# Binder designs against an antibiotic biosynthesis monooxygenase

The target was an antibiotic biosynthesis monooxygenase from Mycobacteriales.

Target sequence: MHTAFIRVRVRPEHAERAARAMLGLVEPTLAEPGCITYEFYRDLDDPGLFHCFEHWDTRQSLDDHGSTVHVRAFLDEFGPVIEQWDSHHTVGLS

Starting minibinder, the first reference: MSLVRKRAWVFIAYNRRTGEYALNIIVKDADDPDPEHAEVILKETLPSAEEAREAVKELPEPIREAVEELIEEAPYSYLTFIEFEYEEER

Folding the sequences together gives this model.
Amino acid sequence: MHTAFIRVRVRPEHAERAARAMLGLVEPTLAEPGCITYEFYRDLDDPGLFHCFEHWDTRQSLDDHGSTVHVRAFLDEFGPVIEQWDSHHTVGLS
Amino acid sequence: MSLVRKRAWVFIAYNRRTGEYALNIIVKDADDPDPEHAEVILKETLPSAEEAREAVKELPEPIREAVEELIEEAPYSYLTFIEFEYEEER
């Protein structure tokens, strides 16, 4: 199992647009082979900060996710509002 | 001759099974507050790092340098990203 933690920061005036775009990724991503968990969270203190929590059965399933049509479309439309993107790839201790 | 500040967003996704690099490169005038005025200047899937470098060879040097940096990072992450400003002659 591969776990990824993603942090995405946008300017606060674009937060609602960003939230809708991120929610649009959820159903298509959950339908992908190997996707176990795909959830977005809004930060309670920073209005422009979002967190994504992902579980994938294999690293290959995660790689395949990155080149899907829905991710590529999201980047085209959402990319210009992004100010920061950090990703952390982990394996579970348990 | 004048200089215009641009802002670029560069995304690279790498697939270990195929060796492919999926590039999304978007640019906007840095002083323009409207994200909808951003333009996709490259959206291609390339079969190798060398072809990804070739695909951006006619783009501004700051973008080529960003792509080179992300190509090195991409095998260790499924999606890499950098955002930056640069100056361009009008």

Every structure and every effect on binding described here was predicted by computation, not measured.

## Around target Arg59, Gln60 and Ser67

Design 1 made the loop swap Y76T, and the modelled interface was essentially unchanged. Tyrosine and threonine both only grazed target Arg59 and His89, so the aromatic ring probably had little to contribute.

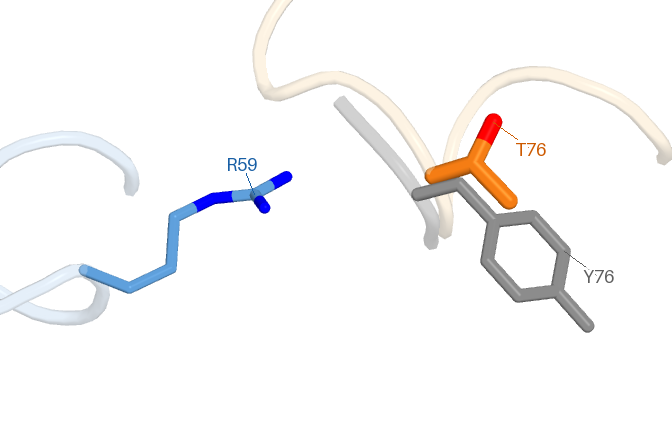
Y76T beside target Arg59, with the old side chain in gray, the new one in orange and the target residue in blue. Dashes in these pictures mark polar contacts in a single prediction; the discussion ignores those that don't recur across predictions.

Design 2 reversed a charge in another loop with R17E, and the modelled interface held steady. Binder Arg17 had formed a salt bridge with target Asp64. Glutamate lost it but kept the packing and backbone hydrogen bond to target Gln60. New contacts from binder Asn15 and Arg16 may have compensated.

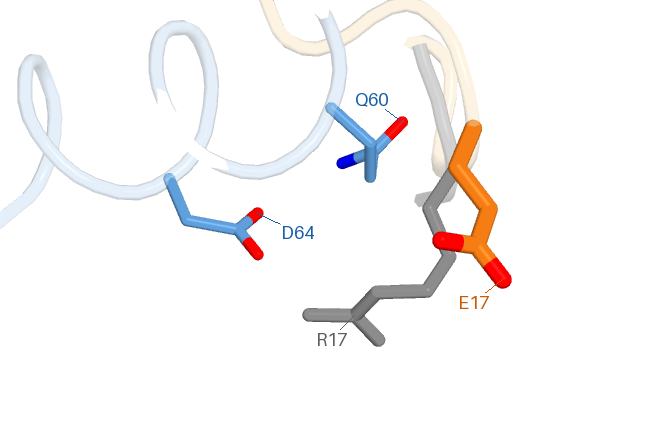
R17E with target Gln60 and Asp64.

With R17S, design 3 also left the modelled interface about level with the reference. Serine hydrogen-bonded to target Gln60 and gave up the salt bridge, which appeared dispensable in this background.

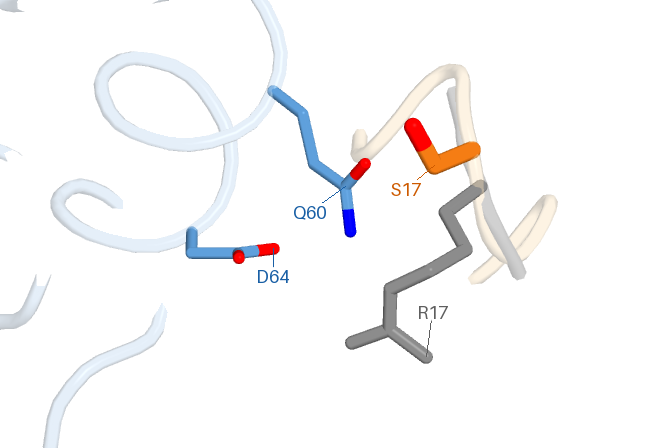
R17S near target Gln60 and Asp64.

A22N, on the binder's second strand, made no appreciable difference to the modelled interface in design 4. Alanine had rested against target Arg72, whereas asparagine touched and hydrogen-bonded to both Ser67 and Arg72. Such bonds replace others to water, which may explain the lack of benefit.

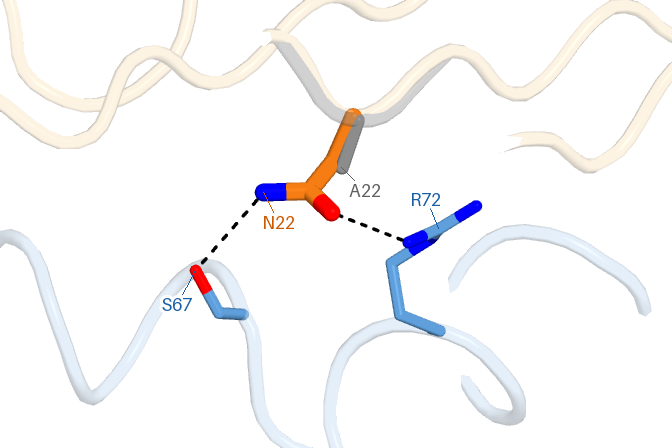
A22N with target Ser67 and Arg72.

Design 5 carried R17D, and the modelled interface neither improved nor deteriorated. Aspartate kept only the packing against target Gln60, while contacts elsewhere were both gained and lost. The starting sequence remained the reference.

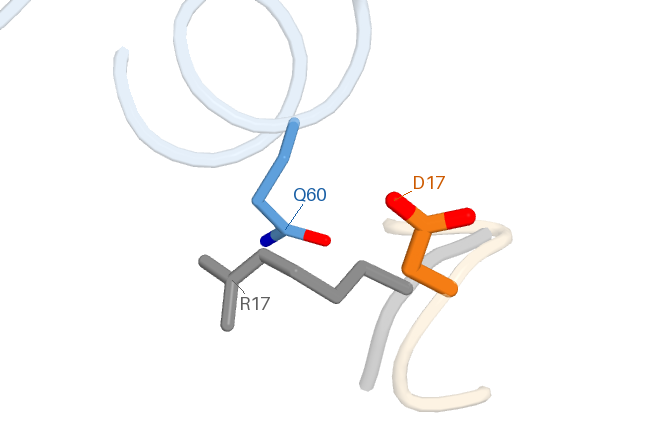
R17D beside target Gln60, with the old binder laid onto the new pose.

## Around target Arg72, Leu75 and Trp85

In design 6, the loop swap L79F improved the modelled interface. Phenylalanine lay against target Leu75 and Trp85, as leucine had, and its larger ring plausibly filled this hydrophobic patch more fully. Elsewhere, the backbone of binder Glu44 gained a hydrogen bond to target Arg72, although binder Arg7 approached the similarly charged target Arg11. This design became the reference.

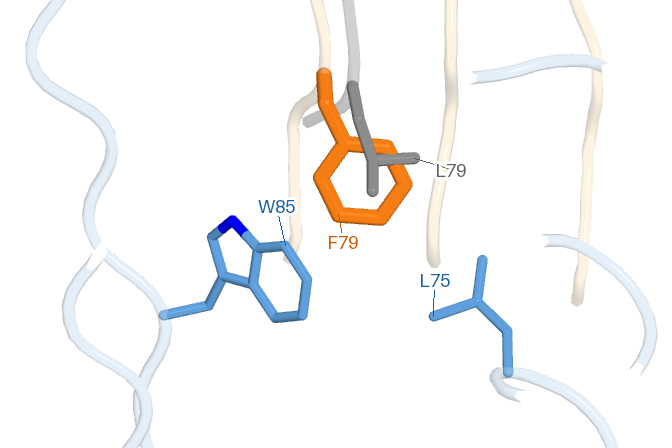
L79F with target Leu75 and Trp85.

Design 7 combined Y14K on the first strand with A22Q on the second. The modelled interface deteriorated severely, and the binder could not be placed reliably. In the reference, binder Tyr14 had only brushed target Asp63, and Ala22 had touched target Arg72. With no trustworthy new contacts, neither swap could be singled out.

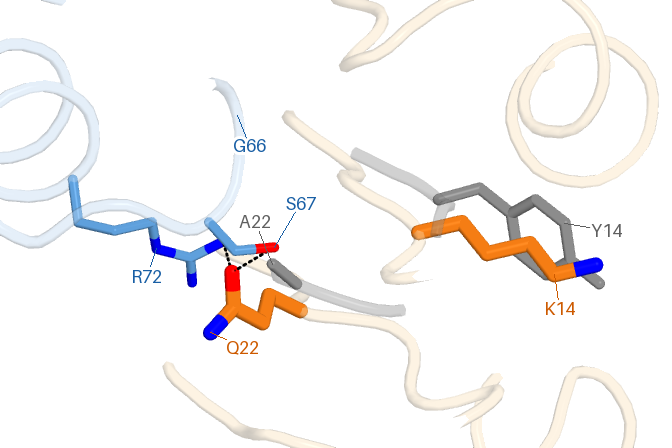
A22Q and Y14K, shown with target Gly66, Ser67 and Arg72.

Design 8 paired T45L on the third strand with E83R on the fourth, and the modelled interface improved. Both original side chains had made only marginal contact. Binder Leu45 now lay against target Ser67 and Arg72, while binder Arg83 formed a salt bridge with target Glu83, where two acids had been neighbours. Binder Ser77 and Tyr78 also gained contacts with target Arg59. Either swap could have been responsible, and both joined L79F in the reference.

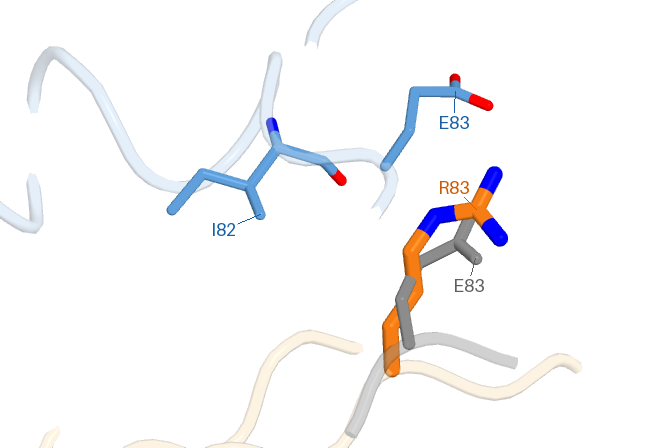
Binder swap E83R with target Ile82 and Glu83.

## The binder's loops and first strand

The loop swap E36L caused the modelled interface to deteriorate in design 9. Leucine still touched target Arg17 but could not replace glutamate's salt bridge to it, suggesting that the charge mattered. Binder Trp9 also lost its hydrogen bond to the backbone of target Ile82.

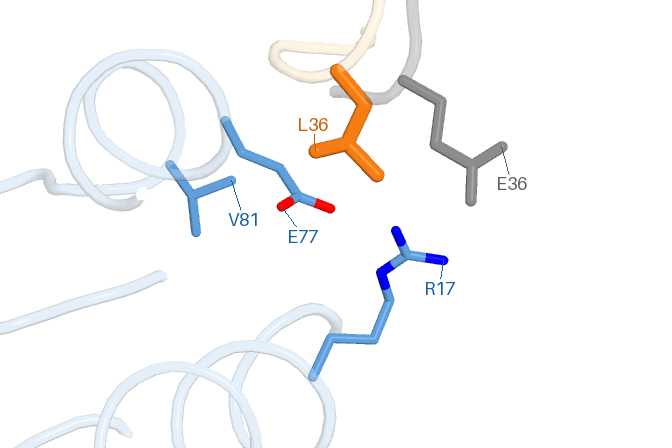
E36L with target Arg17, Glu77 and Val81.

Design 10 introduced N15D on the first strand, and the modelled interface deteriorated sharply, leaving no dependable model of the complex. Binder Asn15 had hydrogen-bonded to target Gln60 and Asp64. Aspartate has nearly the same shape, but it lacks the amide's hydrogen-bond donor, and its charge was probably unwelcome beside target Asp63 and Asp64.

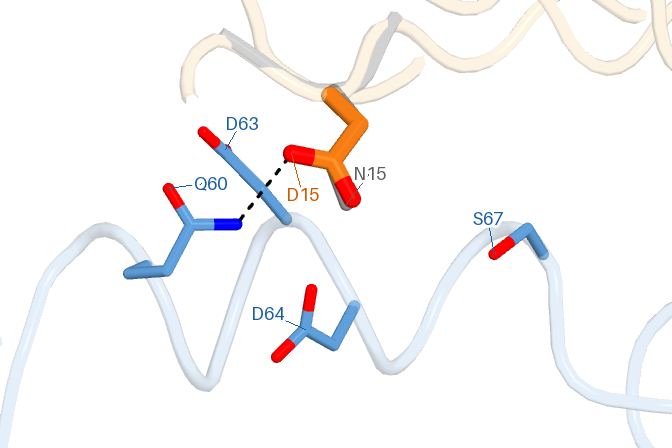
N15D among target Gln60, Asp63, Asp64 and Ser67.

Under two loop swaps, R17A and F79Q, the modelled interface of design 11 deteriorated. Binder Ala17 lost the salt bridge to target Asp64 and scarcely reached Gln60. Binder Gln79 lost target Leu75 and only skimmed Gly66, Trp85 and Ser87. A polar amide seemed a poor match for that hydrophobic patch, though the two effects were not separated.

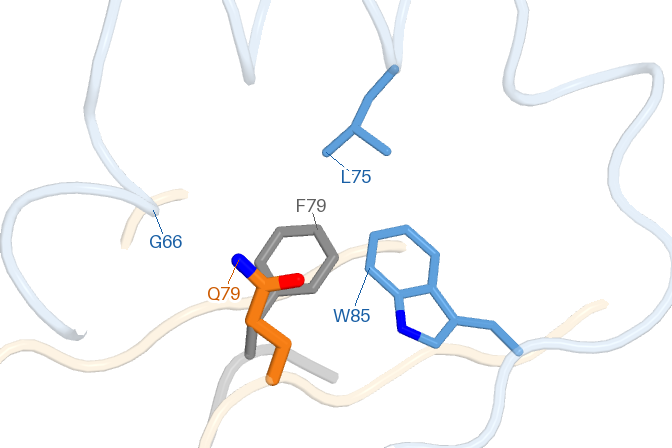
F79Q with target Gly66, Leu75 and Trp85.

Design 12 placed P35E in a loop, and the modelled interface deteriorated. Proline had nestled against target His14, Arg17, Pro80 and Val81. Glutamate kept only Val81 and added a salt bridge to target Arg11, while binder Trp9 lost its hydrogen bond to the backbone of target Gly79. The charge pair apparently could not replace proline's fit or rigidity.

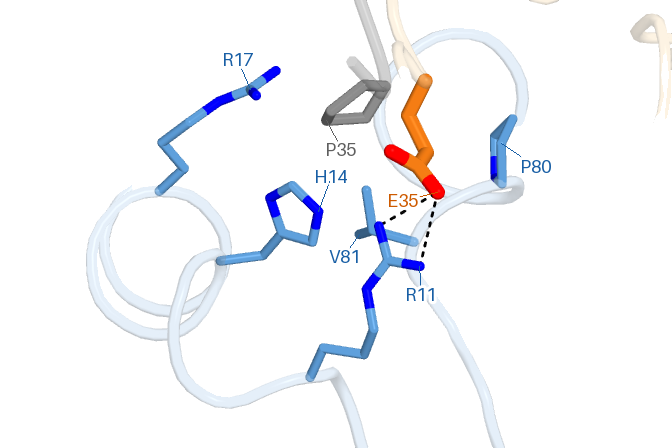
P35E with target Arg11, His14, Arg17, Pro80 and Val81.

When design 13 removed a first-strand side chain with Y14G, the modelled interface deteriorated. Direct contacts did not explain this, since both residues hardly reached target Asp63. Glycine may have loosened the strand: binder Arg16 lost its backbone hydrogen bond to target Asp63, and binder Leu45 lost its packing against target Ser67 and Arg72.

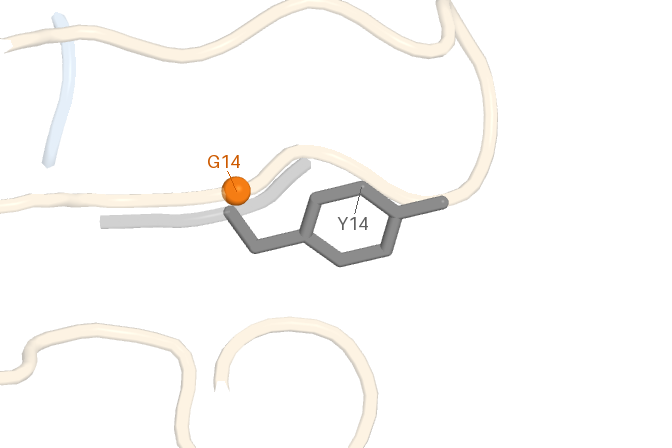
Y14G, with no target residue near enough to be drawn.

Design 14 changed the nearby loop with R17N, and the modelled interface deteriorated. Asparagine stayed against target Gln60 without the salt bridge to Asp64, but earlier swaps had lost that bridge harmlessly. The difference may have lain in the newer reference, or in the hydrogen bonds lost from binder Asn15 to target Gln60 and from binder Ser77 to target Arg59.

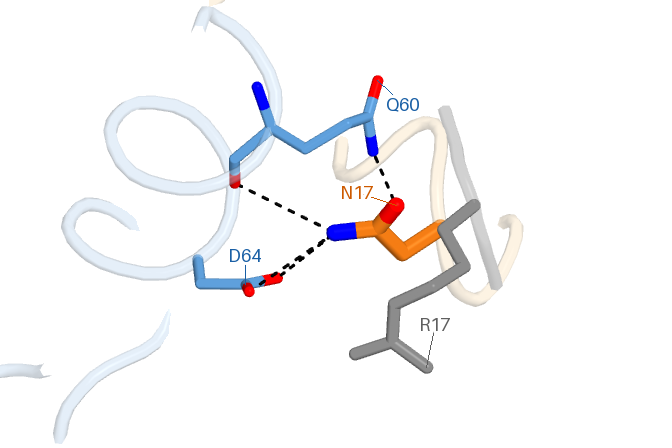
R17N alongside target Gln60 and Asp64.

N15H and A22T came together in design 15, where the modelled interface deteriorated so far that no credible placement emerged. Binder Ala22 had been only lightly touching target Gly66 and Ser67, whereas Asn15 had hydrogen-bonded to target Gln60 and Asp64. The result with N15D made histidine a reasonable suspect, but threonine was never tested alone.

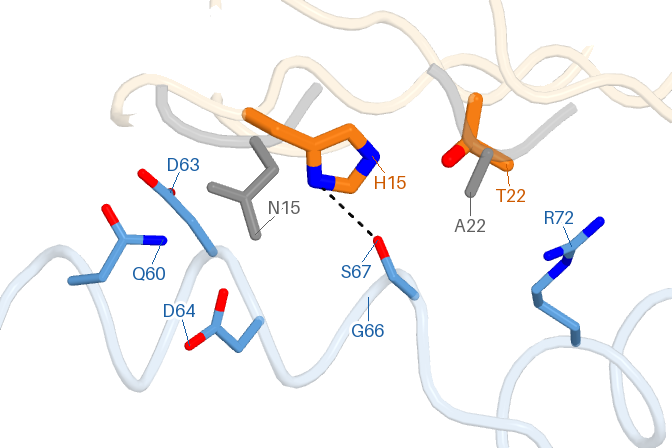
N15H and A22T with target Gln60, Asp63, Asp64, Gly66, Ser67 and Arg72.

## Along the target helices, from Arg59 to Asp76

Design 16 combined R17S with the reversion L45T, and the modelled interface deteriorated. Binder Ser17 kept contact with target Gln60 but lost the bridge to Asp64. Binder Thr45 exchanged packing against target Ser67 and Arg72 for a hydrogen bond to Arg72. Binder Arg83 also lost its salt bridge to target Glu83. R17S had been neutral only in an older reference, so the loss could not be assigned to L45T alone.

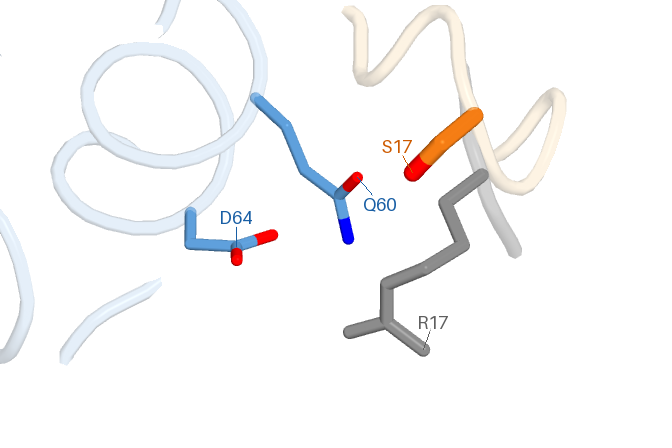
R17S next to target Gln60 and Asp64.

Design 17 reversed a third-strand charge with K43D, and the modelled interface improved greatly. Both side chains lay against target Arg72 and Asp76, but lysine formed its salt bridge with Asp76 and aspartate with Arg72. Pairing with the arginine apparently outweighed having Asp76's like charge nearby. Binder Asn15 also gained a hydrogen bond to target Ser67, and binder Asn24 settled against target Arg72 as Leu45 lost that contact. K43D was carried into the reference.

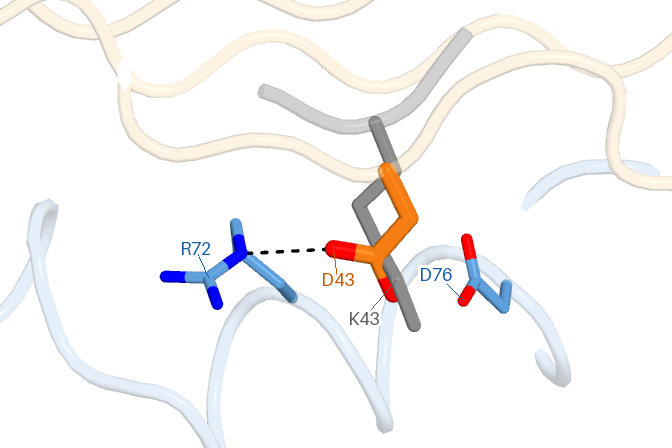
K43D with target Arg72 and Asp76.

With Y14N on the first strand and Y78F in a loop, the modelled interface deteriorated in design 18. Binder position 14 still only grazed target Asp63. Binder Phe78 kept tyrosine's contacts with target His2, Arg59 and His89 and added Leu62, so the contacts offered no clear explanation. As with Y14G, losing a residue suited to strands may have mattered, but neither swap was isolated.

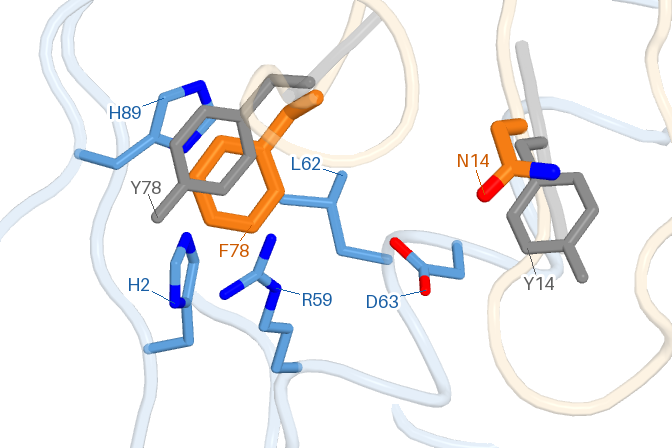
Y78F and Y14N with target His2, Arg59, Leu62, Asp63 and His89.

## The whole interface

The best overall was design 17, carrying K43D, T45L, L79F and E83R. Its modelled interface was greatly improved over the start and was predicted with confidence.

Final sequence: MSLVRKRAWVFIAYNRRTGEYALNIIVKDADDPDPEHAEVILDELLPSAEEAREAVKELPEPIREAVEELIEEAPYSYFTFIRFEYEEER

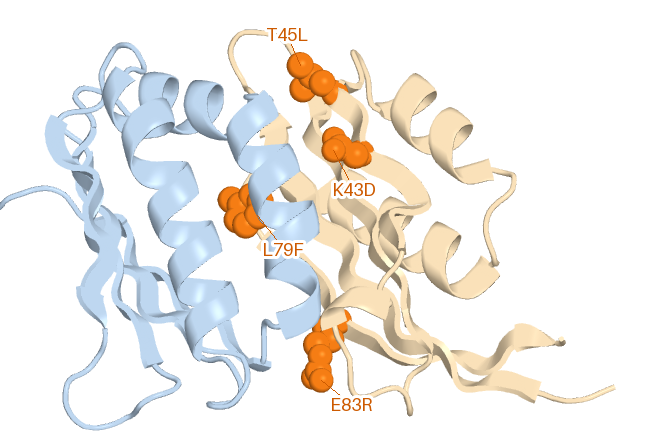
The final complex, with the target in pale blue, the binder in pale orange and the side chains that differ from the start as orange spheres.

The predictions favored hydrophobic cover for target Leu75, Ile82 and Trp85, supplied by binder Phe11, Phe79 and Phe81, with Trp9 against target Gly79 and Pro80. Of these binder positions only 79 was varied, and there phenylalanine outperformed leucine. Nearby, proline was preferred to glutamate at binder position 35.

Around that patch, they favored matched polar partners: above all, binder Asp43 for target Arg72 and the neutral amide of binder Asn15 for target Gln60, Asp64 and Ser67. Binder Glu36 suited target Arg17. Binder Leu45 and Arg83, facing target Ser67 and Glu83, were favored when introduced together.

On the binder, the predictions argued against an acid at position 15, a hydrophobic replacement for Glu36 and glycine at position 14, even though Tyr14 hardly met the target. A polar residue at 79 was suspect, but was tested only in a double swap. Position 17 tolerated several residues in the starting sequence, yet every later design that replaced it fared worse, leaving arginine the safer predicted choice.